The target is a bacterial ABM domain-containing protein, and the sequence used here may cover just one domain of it. The binding site spans a helical stretch and a nearby strand.

Target sequence: MIIILARINVRPEKRRELRLTFQAIVEQLRKERGCLRANFYQAAENENEFLVVEEWATHKDTNDHLASDLITVLIGAGSLMVRPPEIMIHTVNNSKKFGSDYQ

The binder is a 119-residue nanobody, numbered sequentially rather than by an antibody scheme.

Starting sequence: QVQLQESGGGLVQAGGSLRLSCAASGIDGEILFMAWYRQTPGKQRERIAIILSDGRIRYVDSVKGRFTISRDDAKNTMYLQMNSLIPEDTAVYYCNLFELLRGRATFFWGRGTQVTVSS

Predicted structure:
């Protein structure tokens, strides 16, 4: 499983435009092969800070996604941001749910 | 720090060919992909060809069958063979590289090389 995290700091006057843009893109991402999850979050402590969380089943699906429109959107959206987005990509070798399965 | 240097641009007549090169240096992490973009005045950059780390290649329809992307891993150099050029191919061509280093993914750009196709 692959997790992609993109941290975004928007220019305050561009916040609505960025929010609408990424809300539309996240819906399209969820339809892509191997996308297990795609969400767009606003930080409670900073209204100009956003996080995109993506979860992909395989490296192949992740590479296909990275080769699609996301990078083009990030380039085009750079004018809305105070600095380039911080992108982290994590390979998850093992996952466990904590909760009801132990009760 | 990754640096990209394009070369091979120039003036060519319609129907002609050019080969672009992109030399990459300063790579400390994994290359996720390399790509060619082009930009005409007043328009956004368009990605025209991409080569993934697993060797898969994709093109936009407007260049399929005319352009060929390739990569020499030993030299960290990417190429774009452009055949059957038409005036609509006139643009600045940019090399793009996406690097993964310690979980951080960063894209880098070259300064671009001009291709001009005269009719």
């Amino acid at each position: 499983m692959i997790i992609i995290l993109a941290r975004i700091n928007v220019r305050p006057e561009k916040r609505r435009e960025l929010r609408l843009t990424f809300q539309a893109i996240v819906e399209q991402l969820r339809k892509e092969r191997g996308c297990l999850r795609a969400n767009f979050y606003q930080a409670a402590e900073n209204e100009n800070e956003f996080l995109v969380v993506e979860e992909w089943a395989t490296h192949k699906d992740t590479n296909d996604h990275l080769a699609s429109d996301l990078i083009t959107v990030l380039i085009g959206a750079g004018s809305l941001m105070v600095r380039p987005p911080e992108i982290m990509i994590h390979t998850v070798n093992n996952s466990k749910k904590f909760g009801s399965d132990y009760q | 720090q990754v640096q990209l240097q394009e070369s091979g641009g120039g003036l060519v007549q319609a129907g002609g060919s050019l080969r672009l090169s992109c030399a990459a240096s300063g790579i400390d992490g994994e290359i996720l992909f390399m790509a060619w973009y082009r930009q005409t005045p007043g328009k956004q950059r368009e990605r025209i060809a991409i080569i993934l780390s697993d060797g898969r290649i994709r093109y936009v329809d407007s260049v399929k069958g005319r352009f060929t992307i390739s990569r020499d891993d030993a030299k960290n150099t990417m190429y774009l063979q452009m055949n059957s050029l038409i005036p609509e191919d006139t643009a600045v061509y940019y090399c793009n590289l996406f690097e993964l280093l310690r979980g951080r993914a960063t894209f880098f750009w070259g300064r671009g090389t001009q291709v001009t196709v005269s009719s």

All structures and outcomes here are computed predictions, not laboratory measurements. Each mutant is built on and compared with the best design so far, called the reference.

## R104K

How does lysine compare with arginine in CDR3?

Result: R104K is predicted to be harmless. The binder's Arg104 lies against the target's Glu86 and Met88, forming a salt bridge with the glutamate. Lysine keeps only the Met88 contact, so the bridge appears dispensable. The reference stays.

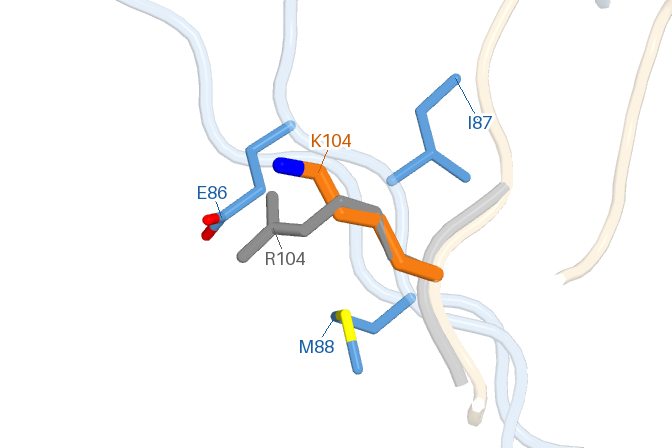
R104K beside target Glu86, Ile87 and Met88, with the old side chain gray, the new one orange and target residues blue. Here and below, any dashes link polar atoms that lie close in one sampled model; some don't hold up in repeat predictions, and the text doesn't count them.

## R104H

What about a shorter, mostly uncharged histidine?

Result: R104H ranks about level and is not kept. It too gives up the target's Glu86 while holding on to Met88.

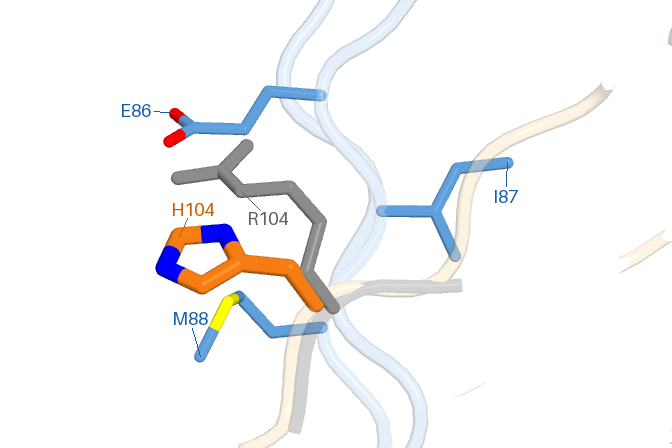
R104H beside target Glu86, Ile87 and Met88.

## S53W

What does tryptophan do in place of a CDR2 serine?

Result: S53W is expected to hurt and is dropped. The binder's Ser53 only grazes the target's Asn63, whereas tryptophan rests against it. A large hydrophobic ring may be a poor partner for this polar amide.

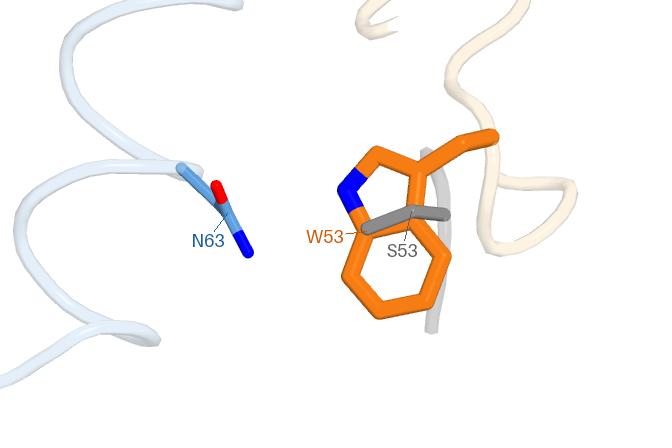
S53W beside target Asn63.

## L52W

How does tryptophan fare one position earlier?

Result: L52W is predicted to diminish binding sharply and is discarded. The binder's Leu52 sits against the target's Asn63 and Ala67, but the mutant cannot be placed reliably. There may be too little room against the helix.

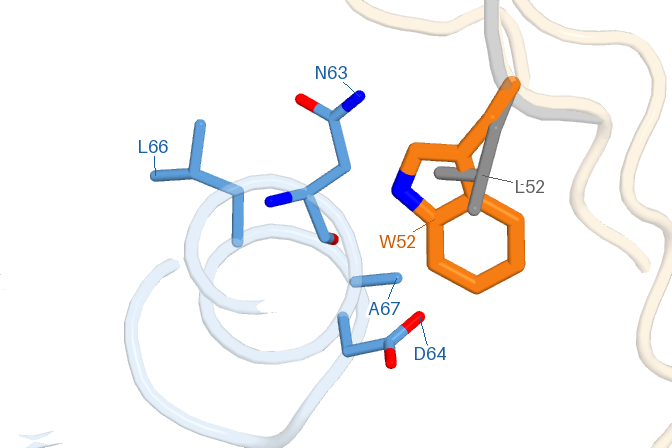
L52W laid onto the earlier design's pose, with target Asn63, Asp64, Leu66 and Ala67.

## R104F

What happens with a nonpolar ring at position 104?

Result: R104F leaves predicted binding about the same and is not adopted. Phenylalanine covers the target's Glu86 and Met88 without a salt bridge, again suggesting that charge is optional here. Elsewhere, the binder's Asp54 gains a hydrogen bond to target Asn63.

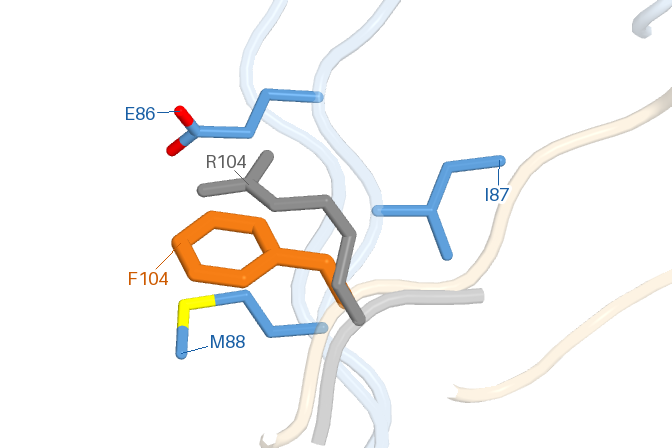
R104F beside target Glu86, Ile87 and Met88.

## F33Y/I50L/L52Y

What comes of changing CDR1 and CDR2 together?

Result: F33Y/I50L/L52Y ranks far lower and is dropped. In the reference, the binder's Phe33 meets target Leu66 and Ile71, while its Ile50 and Leu52 meet target Ala67. The mutant has no dependable pose. A ring at 52 recalls L52W, but no single mutation can be blamed.

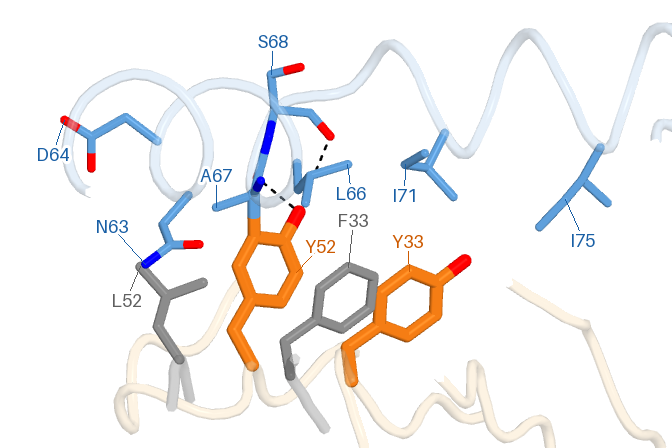
L52Y and F33Y beside the target's helical stretch, including Asn63, Leu66, Ala67 and Ile71.

## G103N

What if a CDR3 glycine becomes asparagine?

Result: G103N is predicted to boost binding and becomes the reference. The binder's Gly103 makes a backbone-to-backbone hydrogen bond with the target's Ile89. Asparagine preserves it and also leans on target His90, a likely source of the gain.

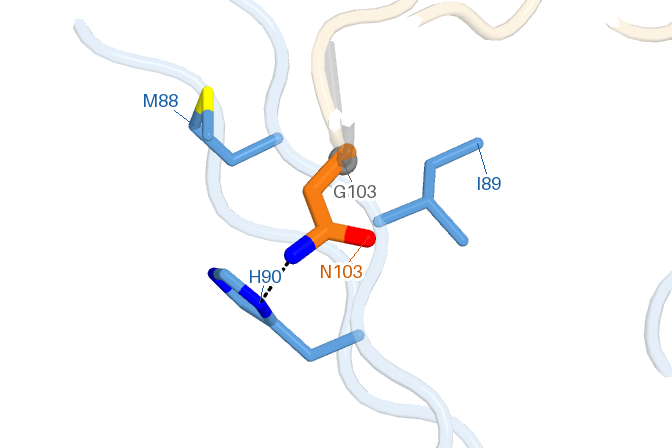
G103N beside target Met88, Ile89 and His90.

## L52N

How does a polar residue of similar size compare with leucine in CDR2?

Result: L52N is predicted to be harmful and is not kept. Asparagine only brushes the target's Asn63 and Ala67, where leucine made firm contact. The binder's Leu32 and Arg47 lose their hold on target Leu66. Its Arg47 and Arg58 gain salt bridges to target Asp69, apparently without making up the difference.

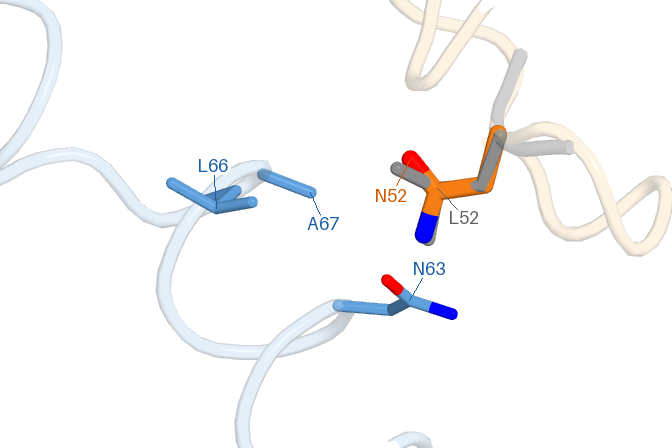
L52N beside target Asn63, Leu66 and Ala67.

## L52K/L100T/N103V

What does a CDR2 lysine do alongside two CDR3 mutations?

Result: L52K/L100T/N103V is expected to hurt badly and is discarded. It replaces the binder's Leu52 on the helix, its Leu100 against target Ile89, and its Asn103 against target His90. No reliable complex emerges, so the effects cannot be separated.

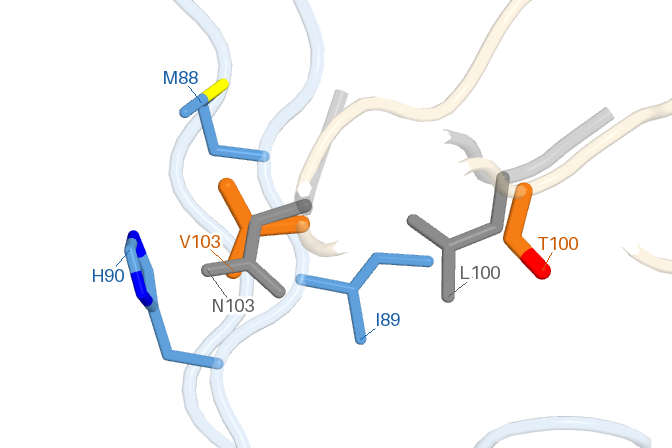
N103V and L100T beside target Met88, Ile89 and His90.

## R102G

What follows from removing a CDR3 arginine's side chain?

Result: R102G is predicted to be harmless, and the reference stands. The binder's Arg102 hardly reaches the target's Met88, so little seems lost when glycine makes no lasting contact.

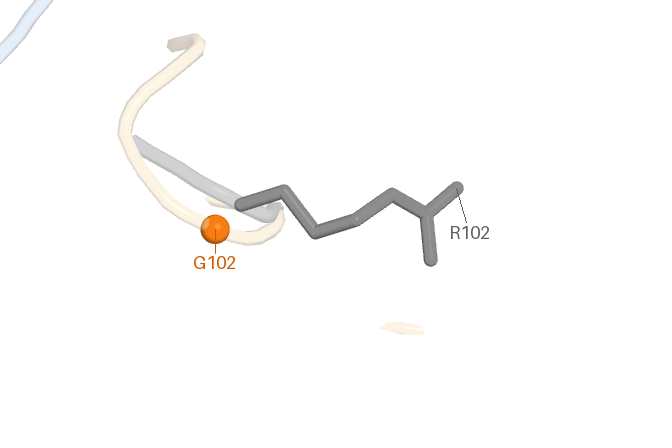
R102G, with no target residue close enough to draw.

## L52N/R58K/F98M

How does Asn52 fare with lysine in CDR2 and methionine in CDR3?

Result: L52N/R58K/F98M is predicted to be helpful, and all three mutations carry forward. Asn52 again only skims the target's Asn63 and Ala67. Lys58 loses arginine's salt bridge to target Asp64, and Met98 touches target Leu66 and Ile87 more lightly than phenylalanine did.

The binder's Arg47 trades a hydrogen bond to the target's Leu66 backbone for a salt bridge with Asp69. That also happened with L52N alone, so these contacts do not explain the gain. A mutation's effect can depend on its company.

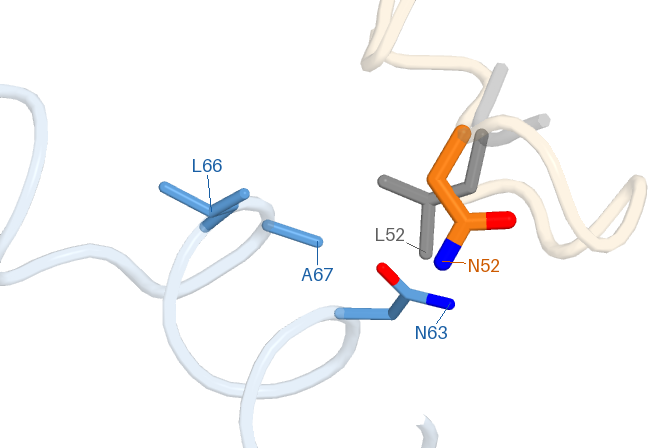
L52N beside target Asn63, Leu66 and Ala67.

## D28S

What does removing a negative charge from CDR1 do?

Result: D28S ranks about the same and is left behind. Neither side chain makes steady contact with the target.

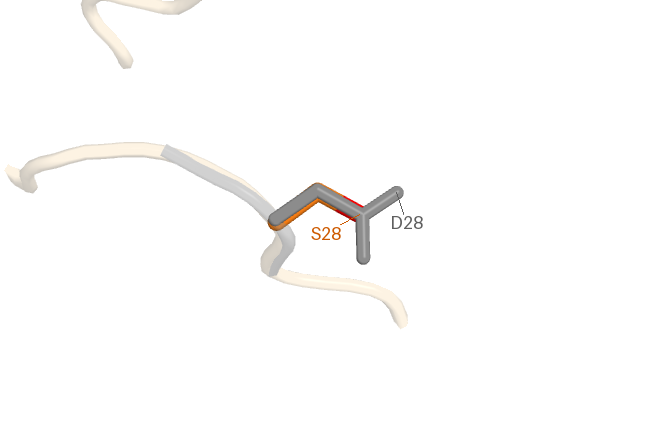
D28S, with no target residue close enough to draw.

## F33T

What if a CDR1 phenylalanine becomes threonine?

Result: F33T is expected to help and joins the reference. Threonine retains the contact with the target's Leu66, and the binder's Asn52 now settles against target Asn63. The smaller side chain may let CDR2 sit closer to the helix.

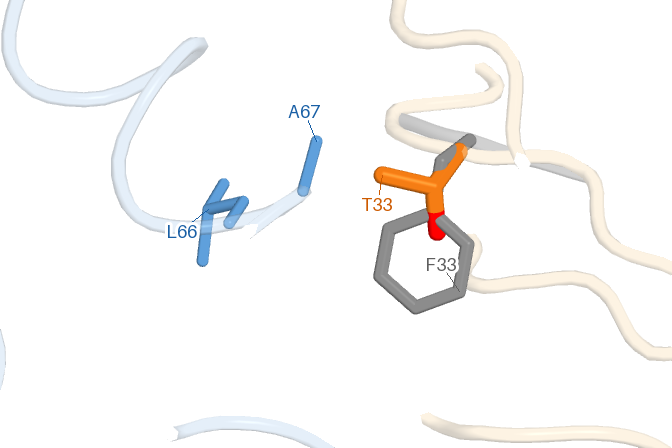
F33T beside target Leu66 and Ala67.

## I50T

How does threonine fare in place of a CDR2 isoleucine?

Result: I50T ranks much lower and is dropped. Both residues contact the target's Ala67, but the binder's Asn52 loses its packing and its hydrogen bond to the backbone of target Asn63. Isoleucine's hydrophobic shape may both suit the alanine and keep CDR2 in position.

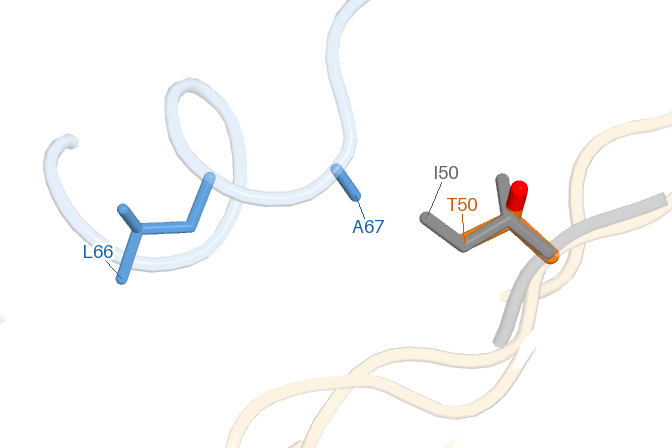
I50T beside target Leu66 and Ala67.

## N103E

What does a negative charge do at position 103 of CDR3?

Result: N103E is predicted to be neutral and is not adopted. Glutamate keeps the backbone bond to the target's Ile89 and the packing on His90, and adds a hydrogen bond to that histidine. Reaching His90 may matter more than bonding to it.

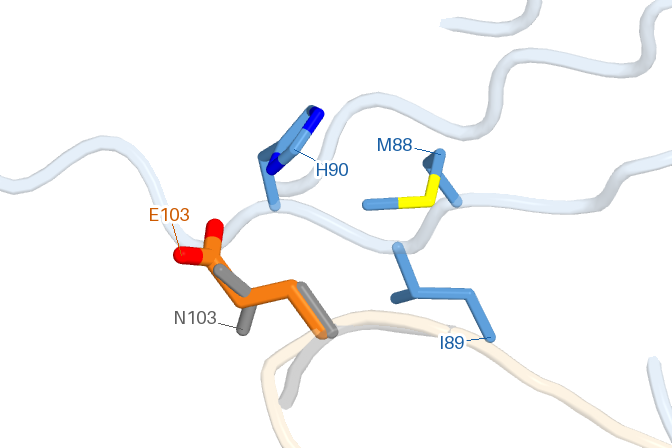
N103E beside target Met88, Ile89 and His90.

## F107W

How does a larger ring compare near the end of CDR3?

Result: F107W makes little predicted difference, so the reference stays. The binder's Phe107 rests on the target's Ile71 and Ile75, and tryptophan extends to Leu74 and Ile87 as well. This hydrophobic patch accepts either ring, but the wider coverage brings no evident benefit.

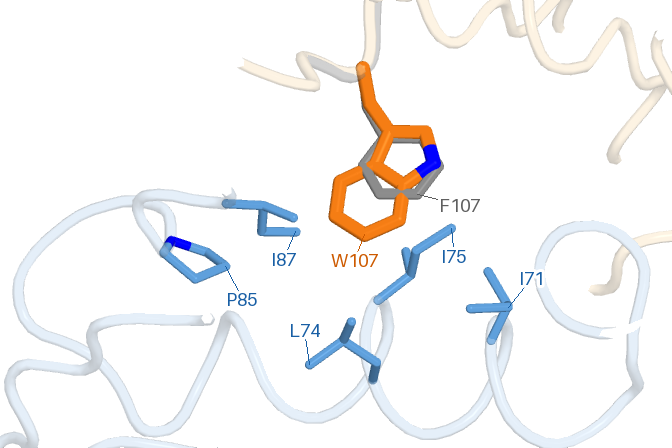
F107W among target Ile71, Leu74, Ile75, Pro85 and Ile87.

## I50R/N52S/R56G

What comes of three simultaneous CDR2 mutations?

Result: I50R/N52S/R56G is predicted to be very harmful and is discarded. Arg50 adds a hydrogen bond to the backbone of target Ala67, but Ser52 loses target Asn63, and Gly56 gives up the salt bridge to target Asp64. The binder's Leu32 and Thr33 also leave target Leu66. The grip on the helix appears broadly loosened, with no single cause isolated.

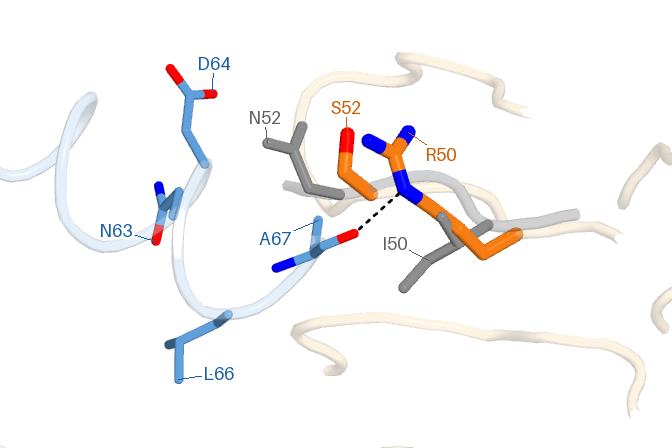
N52S and I50R beside target Asn63, Asp64, Leu66 and Ala67.

## I50Y/K58Q/R104N

What happens when tyrosine enters CDR2 and two positive charges are removed?

Result: I50Y/K58Q/R104N is predicted to diminish binding greatly and is not kept. Tyr50 still meets the target's Ala67, but Gln58 loses lysine's salt bridge to target Asp69, and Asn104 keeps only target Met88. The binder's Asn52 also loses its hydrogen bond to the backbone of target Asn63. Earlier mutants tolerated losing Glu86, so positions 50 and 58 are likelier causes, though this is unproven.

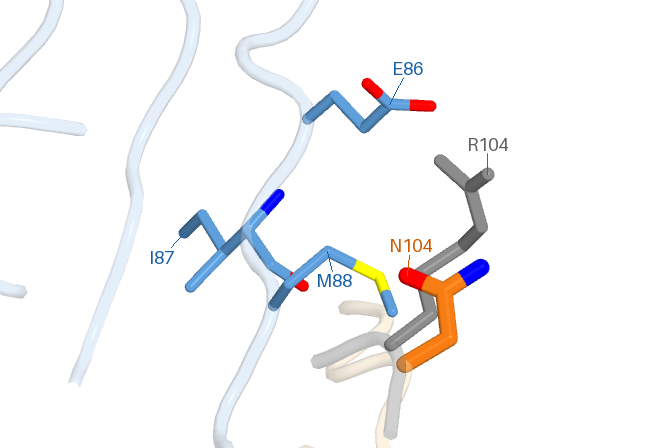
R104N beside target Glu86, Ile87 and Met88.

## R102K

How does lysine compare with arginine at position 102 of CDR3?

Result: R102K ranks about even and is not carried forward. Both side chains merely graze the target's Met88, consistent with a peripheral position.

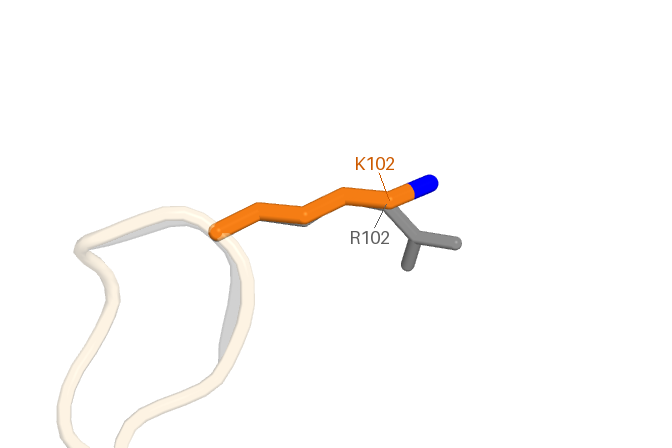
R102K, with no target residue close enough to draw.

## What the target wants

The best design carries F33T/L52N/R58K/F98M/G103N. It ranks far higher than the start, and its interface is predicted with confidence.

Final sequence: QVQLQESGGGLVQAGGSLRLSCAASGIDGEILTMAWYRQTPGKQRERIAIINSDGRIKYVDSVKGRFTISRDDAKNTMYLQMNSLIPEDTAVYYCNLMELLRNRATFFWGRGTQVTVSS

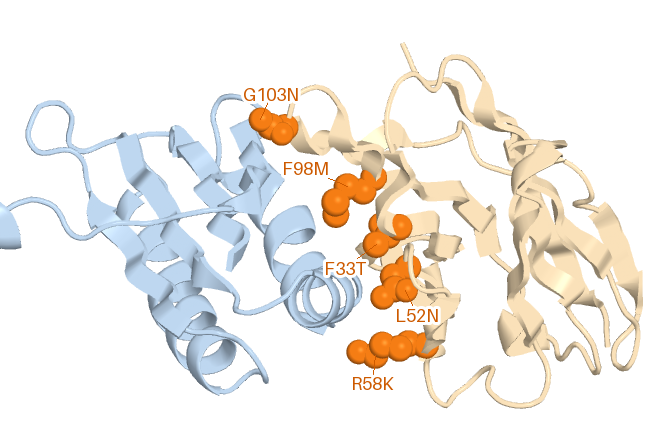
The final complex, with the target pale blue, the binder pale orange and side chains that differ from the start as orange spheres.

Along the helix, the predictions favor compact side chains. The binder's Ile50 covers target Ala67, and every mutant replacing it ranks far lower, although only threonine is tested alone. The binder's Leu32, Thr33 and Met98 meet target Leu66, with threonine preferred to phenylalanine at 33. Its Asn52, Ser53 and Asp54 hydrogen-bond to target Asn63, but Asn52 is favored only when introduced with R58K/F98M.

The favored design also pairs positive charges with the target's aspartates: Arg56 with Asp64, and Lys58 and framework Arg47 with Asp69. Its aromatic Phe107 and framework Trp109 cover the hydrophobic surface around target Ile75.

Along the strand, the models favor backbone pairing of the binder's Asn103 and Ala105 with target Ile89 and Ile87, with its Leu100 resting on Ile89. A polar side chain at 103, asparagine or glutamate, suits target His90. Binder positions 28, 102 and 104 appear permissive.

The predictions argue against bulky rings at binder positions 52 and 53, against replacing Ile50, and against assuming that more contacts make a better design.